Antibody Fv variants against a Bacteroidota response regulatory domain

The target is a response regulatory domain-containing protein from Bacteroidota. The site spans a strand, neighboring helices and their connecting loops, and mixes hydrophobic side chains with charged ones.

Target sequence: METGTAQQRITLAFINDNSPILDLNCDNLVASGLEVLFRSENIEDGLSQLSALKELPKVCIIDLDFYNKNVLVQLQKLRTQYPTIKLIAHSDIDTEKTVKSLLEIGFAGYLLIGSDADDFRKAIEVATK

The binder is an antibody Fv with a heavy chain (HC) and a light chain (LC), numbered sequentially along each chain.

Starting design: VH: QVQLVQSGAEVKKPGSSVKVSCKASGYTFSLYNISWVRQAPGQGLEYLGIIILLLDKTNYNEKFKGRVTITADKSTSTAYMELSSLRSEDTAVYYCARQSNPFFFGSNPYFVWGQGTMVTVSS VL: DVVMTQSPLSLPVTLGQPASISCRSSQSLLYSEYNIYLYWFQQRPGQSPRRLIYEGSNRFSGVPDRFSGSGSGTDFTLKISRVEAEDVGVYYCMQSLFLPYTFGQGTKLEIK

Predicted structure:
């Protein structure tokens, strides 16, 4: 029996990261030992940065701005192109229609506005199990 | 303001059924779970079951299997618990409680209790 | 089923003095090193239970700061730093990691 299991560091990306709240939570997650591979300002840039990586992030945290009518199409593209990445939404919109759409796309979790770093860590842990 | 308002007290005969309602307000009903708990006079709290509204799934305590049915009407934001084949030991206060589901994370914990419904089973 | 064991079951306390209630779970309630699936509820005489503590140590909104929760894994403690008359009632721990959810037997706090 091997003595101990290698603990793999969980890697993250932040996509559509236009919120100052995410700056603070990202810093706190890095300080707690999680690795952030990139932060993108929009989903298209996020897709571009993902395509350039040798190793994909385990988790993508996506700040959802439903004022953009293309967001669901872009999310479906992300899900289709990168099926191994766990997707977590961050948003203040919690209507039944929105949440069902995210579940149908395959999101693993939903972080409400006002979440702190502990909430982010919990969501990441649940998503990566 | 999140509220759960339950139907009024009931007096039932052994062998009959009771259906307790739980009207929710102050939040999007279908996004959260509703559980049912009872408390016999002078005794502790006992879990009956849960409805996961987002998934339309239920789970029941095996102790009550076959006798408890939990349903909901999303159009009226109301959950129901029906207990059949009533016995005198089913005399209790029945509570609904709203709780968060594991899909949502945040600093806003959502465990809220209804006011309770006394169900008395006597001949 | 996960067995939740509270101690003591009866807790007479002098007003203004501290109180401590223990809750032990037959299985660990710590999930993924971070998540603790342990709640505390207060039930005043004649009332429905009300929320006190979530995830082992976090107070719900509106809960006085004299209430504190601690512990992890299988051993948990609820403390009241200075008991007030309004604290009379029964206190329950509950686990929500395993179905069916299970409660401790309750601890009846009363003023001596």
């Amino acid at each position: 029996m091997e003595t101990g299991t290698a603990q793999q560091r969980i890697t993250l990306a932040f996509i559509n990261d236009n919120s100052p709240i995410l700056d603070l939570n990202c810093d706190n997650l890095v300080a707690s030992g999680l690795e952030v591979l990139f932060r993108s300002e929009n989903i298209e840039d996020g897709l571009s940065q993902l395509s350039a990586l040798k190793e994909l992030p385990k988790v993508c945290i996506i700040d959802l701005d439903f004022y953009n009518k293309n967001v669901l199409v872009q999310l479906q593209k992300l899900r289709t192109q990168y099926p191994t990445i766990k997707l977590i939404a961050h948003s203040d919109i919690d209507t039944e229609k929105t949440v069902k759409s995210l579940l149908e796309i395959g999101f693993a979790g939903y972080l409400l506005i006002g979440s702190d770093a502990d909430d982010f860590r919990k969501a990441i842990e649940v998503a990566t199990k | 303001q999140v509220q759960l308002v339950q139907s009024g007290a009931e007096v039932k005969k052994p062998g009959s059924s009771v259906k307790v309602s739980c009207k929710a307000s102050g939040y999007t009903f279908s996004l959260y779970n509703i559980s049912w708990v009872r408390q016999a006079p002078g005794q502790g709290l006992e879990y009956l079951g849960i409805i996961i509204l987002l998934l339309d799934k239920t789970n029941y305590n095996e102790k009550f299997k076959g006798r408890v049915t939990i349903t909901a009407d999303k159009s009226t934001s109301t959950a129901y618990m029906e207990l059949s084949s009533l016995r005198s030991e089913d005399t209790a206060v029945y509570y609904c409680a709203r709780q968060s589901n594991p899909f949502f994370f945040g600093s806003n914990p959502y465990f809220v209790w209804g006011q309770g419904t006394m169900v008395t089973v006597s001949s | 089923d996960v067995v939740m064991t509270q101690s003591p079951l009866s807790l007479p306390v002098t007003l203004g003095q501290p109180a401590s209630i223990s809750c032990r779970s037959s299985q660990s309630l710590l999930y993924s090193e971070y998540n603790i699936y342990l709640y505390w509820f207060q039930q005043r005489p004649g009332q429905s239970p009300r929320r006190l503590i979530y995830e082992g140590s976090n107070r719900f909104s509106g809960v006085p700061d004299r209430f504190s929760g601690s512990g992890s894994g299988t051993d948990f403690t609820l403390k009241i730093s200075r008991v007030e008359a309004e604290d009379v009632g029964v206190y329950y721990c509950m686990q929500s990691l395993f179905l069916p959810y299970t409660f401790g037997q309750g601890t009846k706090l009363e003023i001596k």

All structures and outcomes here are computed from models of the interface, and none is measured. Each trial is compared with the parent sequence, meaning the best design up to that point.

Trial 1 is HC F105M, in CDR-H3. HC Phe105 rests against target Leu111, Lys122, Ala123 and Val126, and its backbone hydrogen-bonds to target Tyr110, Leu112 and Ser115. The variant scores below the parent sequence and cannot be placed reliably on the target. A flexible methionine probably fills this space between strand and helix less well than a flat ring.

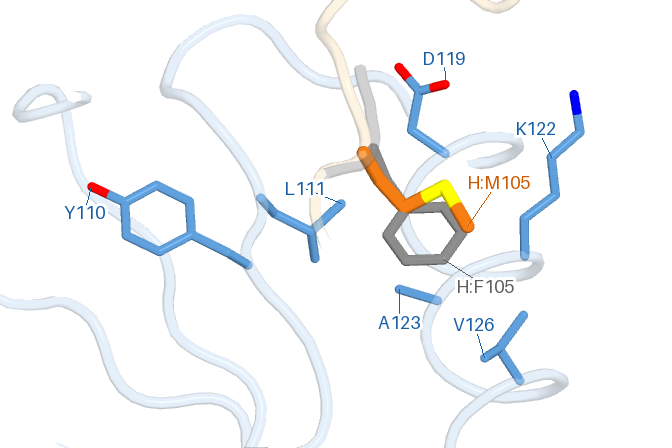
HC F105M, with the old side chain in gray, the new one in orange, and target residues including Leu111, Lys122, Ala123 and Val126 in blue. Only one of the repeated predictions is pictured each time, with dashes for its possible hydrogen bonds; the text follows the consensus of the predictions, so the two can differ.

Trial 2 makes HC G106S at the next position, where glycine only grazes target Ser115 and Asp119. The mutation is predicted to be harmful. The modelled pose is uncertain, but the loop may need the small size or backbone freedom of glycine.

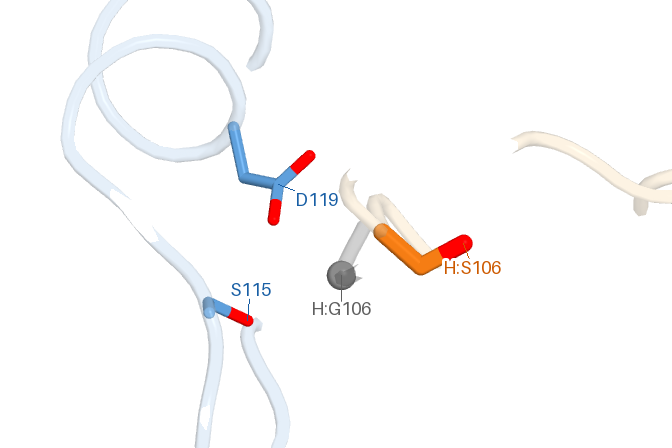
HC G106S beside target Ser115 and Asp119.

In trial 3, HC G106Y puts an aromatic ring in place of the same glycine near target Ser115 and Asp119. This is predicted to diminish binding, and again no dependable pose emerges. That both a small and a large side chain lose ground suggests a need for glycine itself.

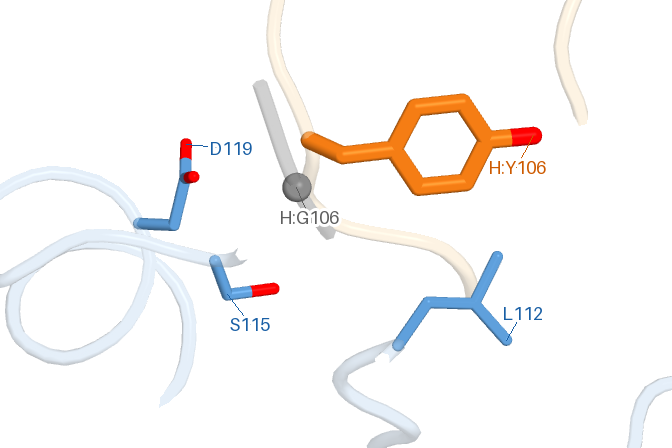
HC G106Y with target Leu112, Ser115 and Asp119.

Trial 4 moves to CDR-L1 with LC S32G, removing a serine side chain that lies against target Glu125. The variant scores far above the parent sequence and takes its place. LC Gly32 only brushes target Glu125 and Lys129, but its neighbors gain contacts. The backbones of LC Glu33 and Tyr34 now hydrogen-bond to target Glu125, and LC Tyr34 also meets target Arg121. Glycine likely lets the loop settle against the helix with its backbone amides facing the carboxylate.

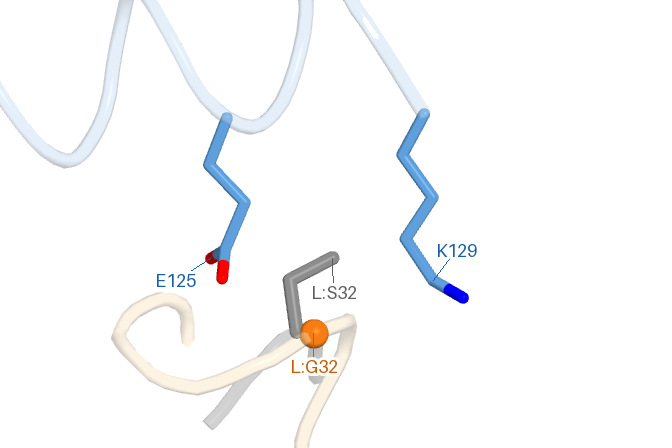
LC S32G with target Glu125 and Lys129.

Trial 5 is HC S30H, in CDR-H1, where the serine touches and hydrogen-bonds to target Glu96. It scores below the parent sequence, so serine stays. The histidine hydrogen-bonds to the backbone of target Asp94 and Glu96 and leans on Thr95 and Glu96. These contacts do not readily explain the drop, though a compact hydroxyl may suit the glutamate better.

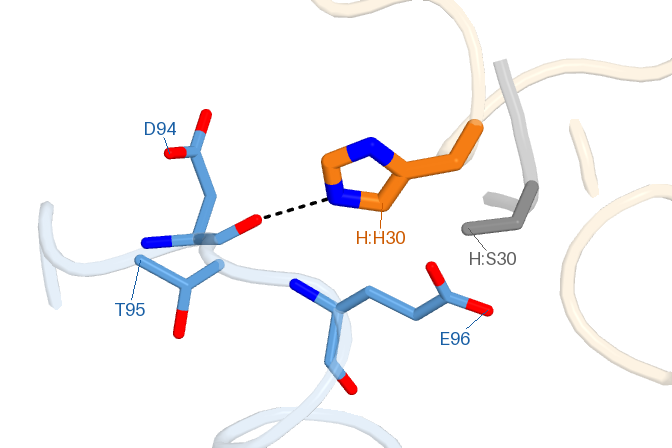
HC S30H next to target Asp94, Thr95 and Glu96.

Trial 6, HC Y110D, changes a CDR-H3 tyrosine that has no lasting contact with the target (it is distinct from the target's own Tyr110). The mutation is predicted to be helpful and is carried forward. The aspartate has no steady target partner either, so the effect is presumably indirect, perhaps through loop shape or overall charge.

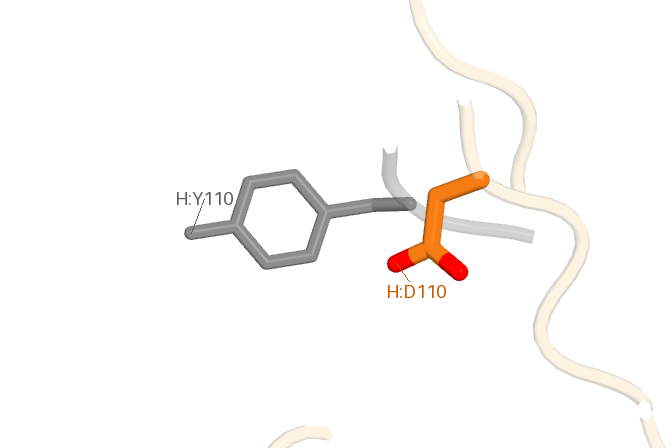
HC Y110D, with no target residue near enough to draw.

Trial 7 tests LC N58K, at a CDR-L2 asparagine that does not consistently reach the target. The change is predicted to be harmless but no improvement, and it is not kept. The lysine sits near the like charge of target Lys122, and any repulsion there appears to cost little.

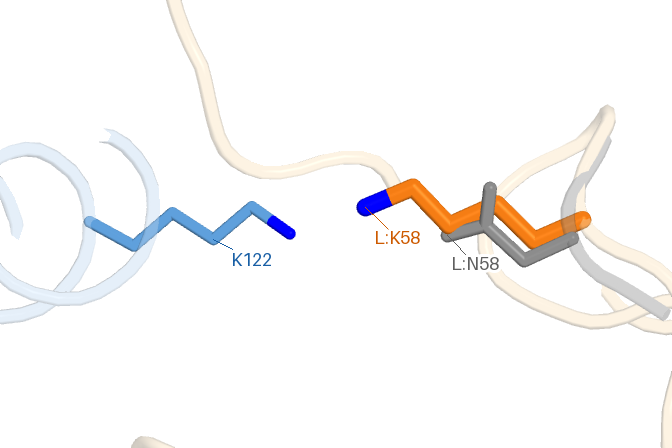
LC N58K and target Lys122.

Trial 8 combines HC F104L/G106Y with LC Y34D. In the parent sequence, HC Phe104 covers target Val99 and Tyr110, while HC Gly106 skims target Leu112, Ser115 and Asp119. LC Tyr34 lies along target Arg121 and Glu125, with a backbone hydrogen bond to the latter. The combination scores far below the parent sequence and yields no trustworthy pose. HC G106Y was unfavorable alone and probably contributes, but the cost of removing the two rings cannot be separated out.

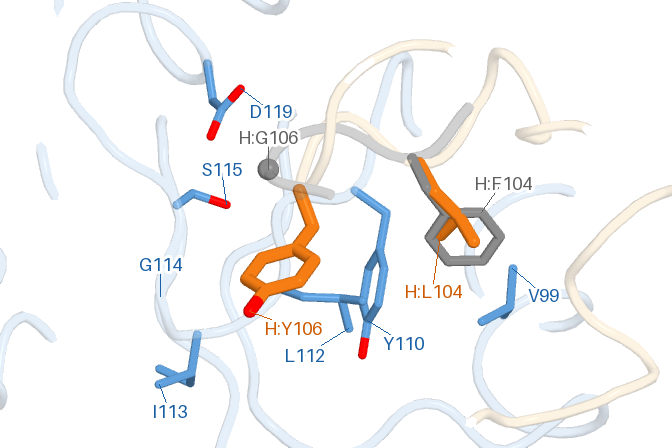
HC F104L/G106Y among target residues including Val99, Tyr110, Leu112, Ser115 and Asp119.

Trial 9 joins HC F103N/F104D to LC N35H. HC Phe103 nestles among target Val99, Leu103, Phe107, Ala108, Gly109 and Tyr110, pairing its backbone with that of Tyr110, and HC Phe104 adjoins target Val99 and Tyr110. LC Asn35 touches target Lys122 and hydrogen-bonds to its backbone and to target Glu125. Together the mutations are predicted to diminish binding sharply. The placement of the Fv becomes unreliable. Polar and charged groups are likely a poor match for this hydrophobic patch, although the loss of LC Asn35 may also matter.

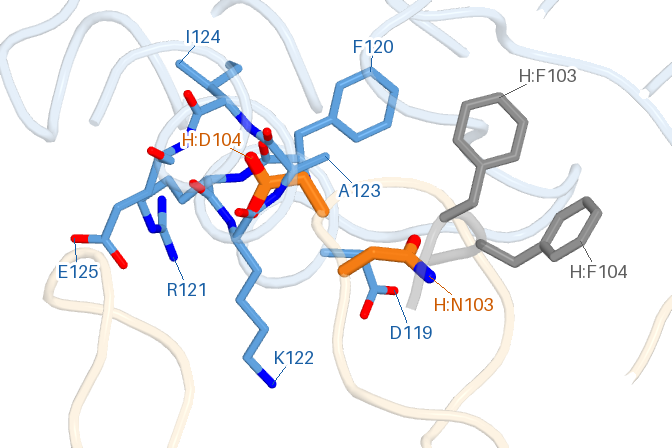
HC F103N/F104D, with the variant laid onto the parent's pose and target Asp119 through Glu125 drawn.

Trial 10 is HC F104Y/F105Y with LC E55R. HC Phe104 contacts target Val99 and Tyr110, HC Phe105 sits among target Leu111, Lys122, Ala123 and Val126, and LC Glu55 in CDR-L2 forms a salt bridge with target Lys122. The set is predicted to be very harmful. HC Tyr104 adds contacts with target Asp94 and Leu112, while HC Tyr105 keeps the backbone pairing with the strand and bonds to target Ser115 but loses Val126. LC Arg55 bridges to target Asp118 and Asp119, yet puts positive charge beside Lys122. LC Asn35 also loses its hydrogen bonds to target Lys122 and Glu125. The disruption along this helix seems to outweigh the new contacts, though no single mutation can be blamed.

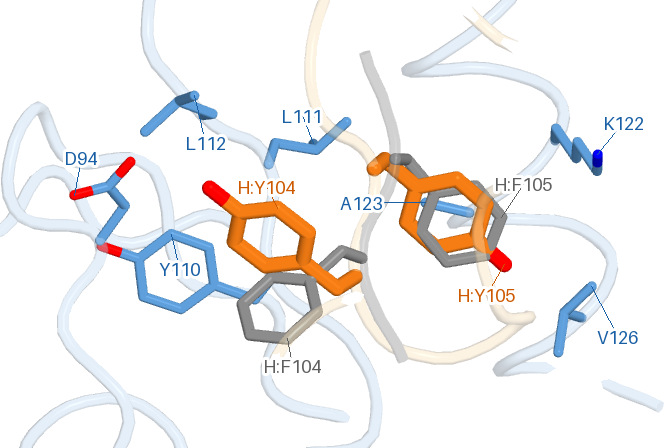
HC F104Y/F105Y with target residues including Asp94, Tyr110, Leu112, Lys122 and Val126.

Trial 11 brings together HC F104M and LC Y31N/Y34H. The three original rings touch target Val99 and Tyr110 (HC Phe104), Val126 and Lys129 (LC Tyr31), and Arg121 and Glu125 (LC Tyr34). This variant scores below the parent sequence. HC Met104 retains both partners and adds target Leu112, whereas LC Asn31 hardly reaches target Glu125 and Lys129. LC His34 keeps target Arg121 and the backbone bond to Glu125 but no longer rests on that glutamate, and LC Asn35 loses its own backbone bond to it. Thinner coverage of the helix by CDR-L1 is a plausible cause, though the methionine may share in it.

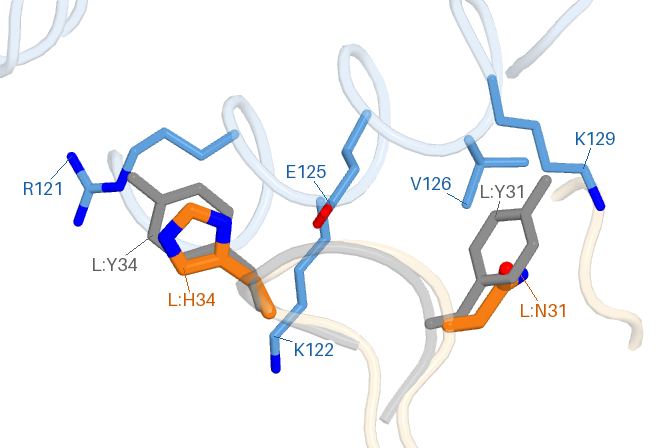
LC Y31N/Y34H with target Arg121, Lys122, Glu125, Val126 and Lys129.

Trial 12 is HC L54I/S100R/N101D. HC Leu54, in CDR-H2, lies against target Val99 and Leu103, while HC Ser100 and Asn101, in CDR-H3, make no persistent target contact. The trio is predicted to boost binding, and all three enter the parent sequence. HC Ile54 holds the same hydrophobic contacts and extends to target Lys100. HC Arg100 just grazes target Leu112, and HC Asp101 has no steady partner on the target. The gain could reflect a closer fit of isoleucine or an effect of the charged pair on loop shape, which this trial cannot distinguish.

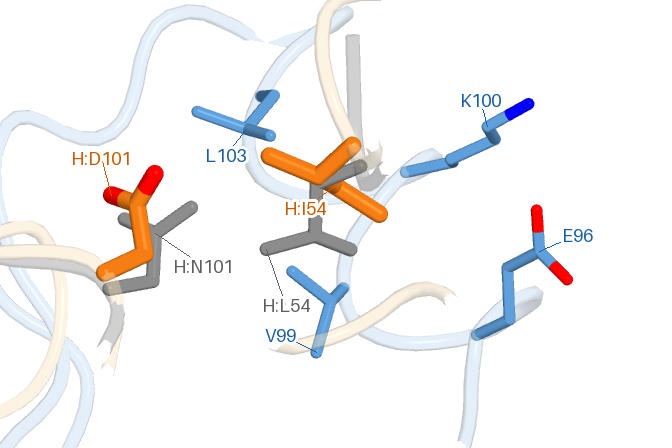
HC L54I/N101D with target Glu96, Val99, Lys100 and Leu103.

Trial 13 makes HC F103H, replacing the ring that sits among target Val99, Leu103 and Phe107 through Tyr110. It scores far below the parent sequence. The histidine touches target Val126 instead of the original patch, the backbone bond to target Tyr110 is gone, and HC Phe105 loses target Leu111. A smaller, more polar ring apparently cannot hold the loop in place.

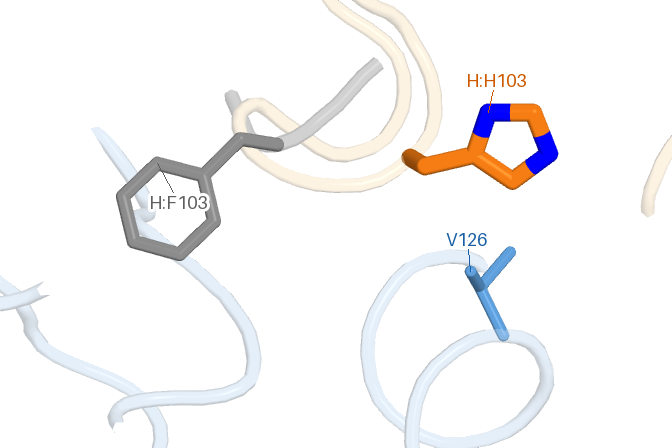
HC F103H near target Val126, with the parent binder laid onto the new pose.

Trial 14, HC F103D, puts a carboxylate in place of the same phenylalanine, the partner of target Val99, Leu103 and Phe107 through Tyr110. The mutation is predicted to be strongly harmful, and the model settles on no reliable pose. Burying a charge here is likely costly, and both single substitutions point to a need for a large nonpolar side chain.

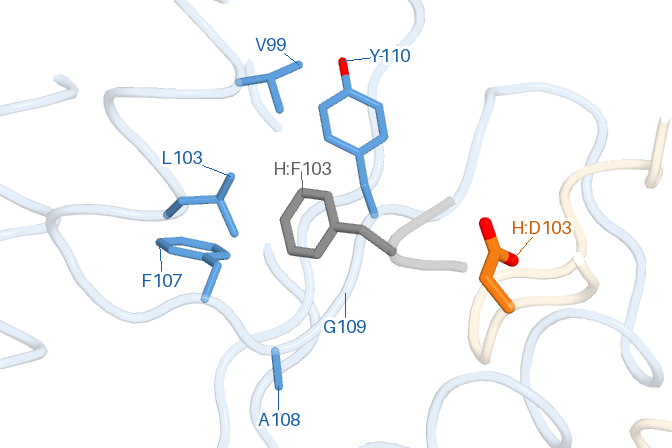
HC F103D, with the variant laid onto the parent's pose beside target Val99, Leu103 and Phe107 through Tyr110.

The best design overall is the trial 12 variant, which carries HC L54I/S100R/N101D/Y110D and LC S32G. It scores far above the starting design, and its interface is predicted with confidence.

Final design: VH: QVQLVQSGAEVKKPGSSVKVSCKASGYTFSLYNISWVRQAPGQGLEYLGIIILILDKTNYNEKFKGRVTITADKSTSTAYMELSSLRSEDTAVYYCARQRDPFFFGSNPDFVWGQGTMVTVSS VL: DVVMTQSPLSLPVTLGQPASISCRSSQSLLYGEYNIYLYWFQQRPGQSPRRLIYEGSNRFSGVPDRFSGSGSGTDFTLKISRVEAEDVGVYYCMQSLFLPYTFGQGTKLEIK

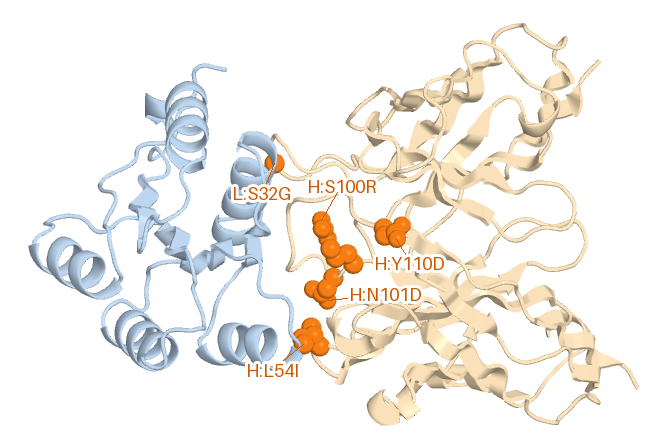
The final complex, with the target in pale blue, the binder in pale orange and side chains that differ from the start as orange spheres.

The predictions favor a binder built around an aromatic CDR-H3 segment that pairs backbone to backbone with target Tyr110 and Leu112. HC Phe103 fills the patch by target Val99 and Leu103, and HC Phe105 the one by target Leu111, Ala123 and Val126, with glycine preferred at HC 106. HC Phe104 adds hydrophobic cover, though it is varied only in combinations. Around this core, the favored design has a small hydrogen-bonding residue at HC 30 for target Glu96 and a branched hydrophobe at HC 54. Away from direct contact, aspartate is preferred over tyrosine at HC 110.

On the light chain, the predictions favor glycine at LC 32, with the LC 33 to 35 backbone and the LC Asn35 side chain bonding to target Glu125. The best design also keeps LC Tyr31 and Tyr34 against the helix and LC Glu55 opposite target Lys122, although the evidence for these and for LC Asn35 comes from combined mutations. The changes to avoid are polar or charged residues at HC 103, methionine at HC 105, added side chains at HC 106, histidine at HC 30, and combinations that loosen the hydrogen bonds to target Glu125.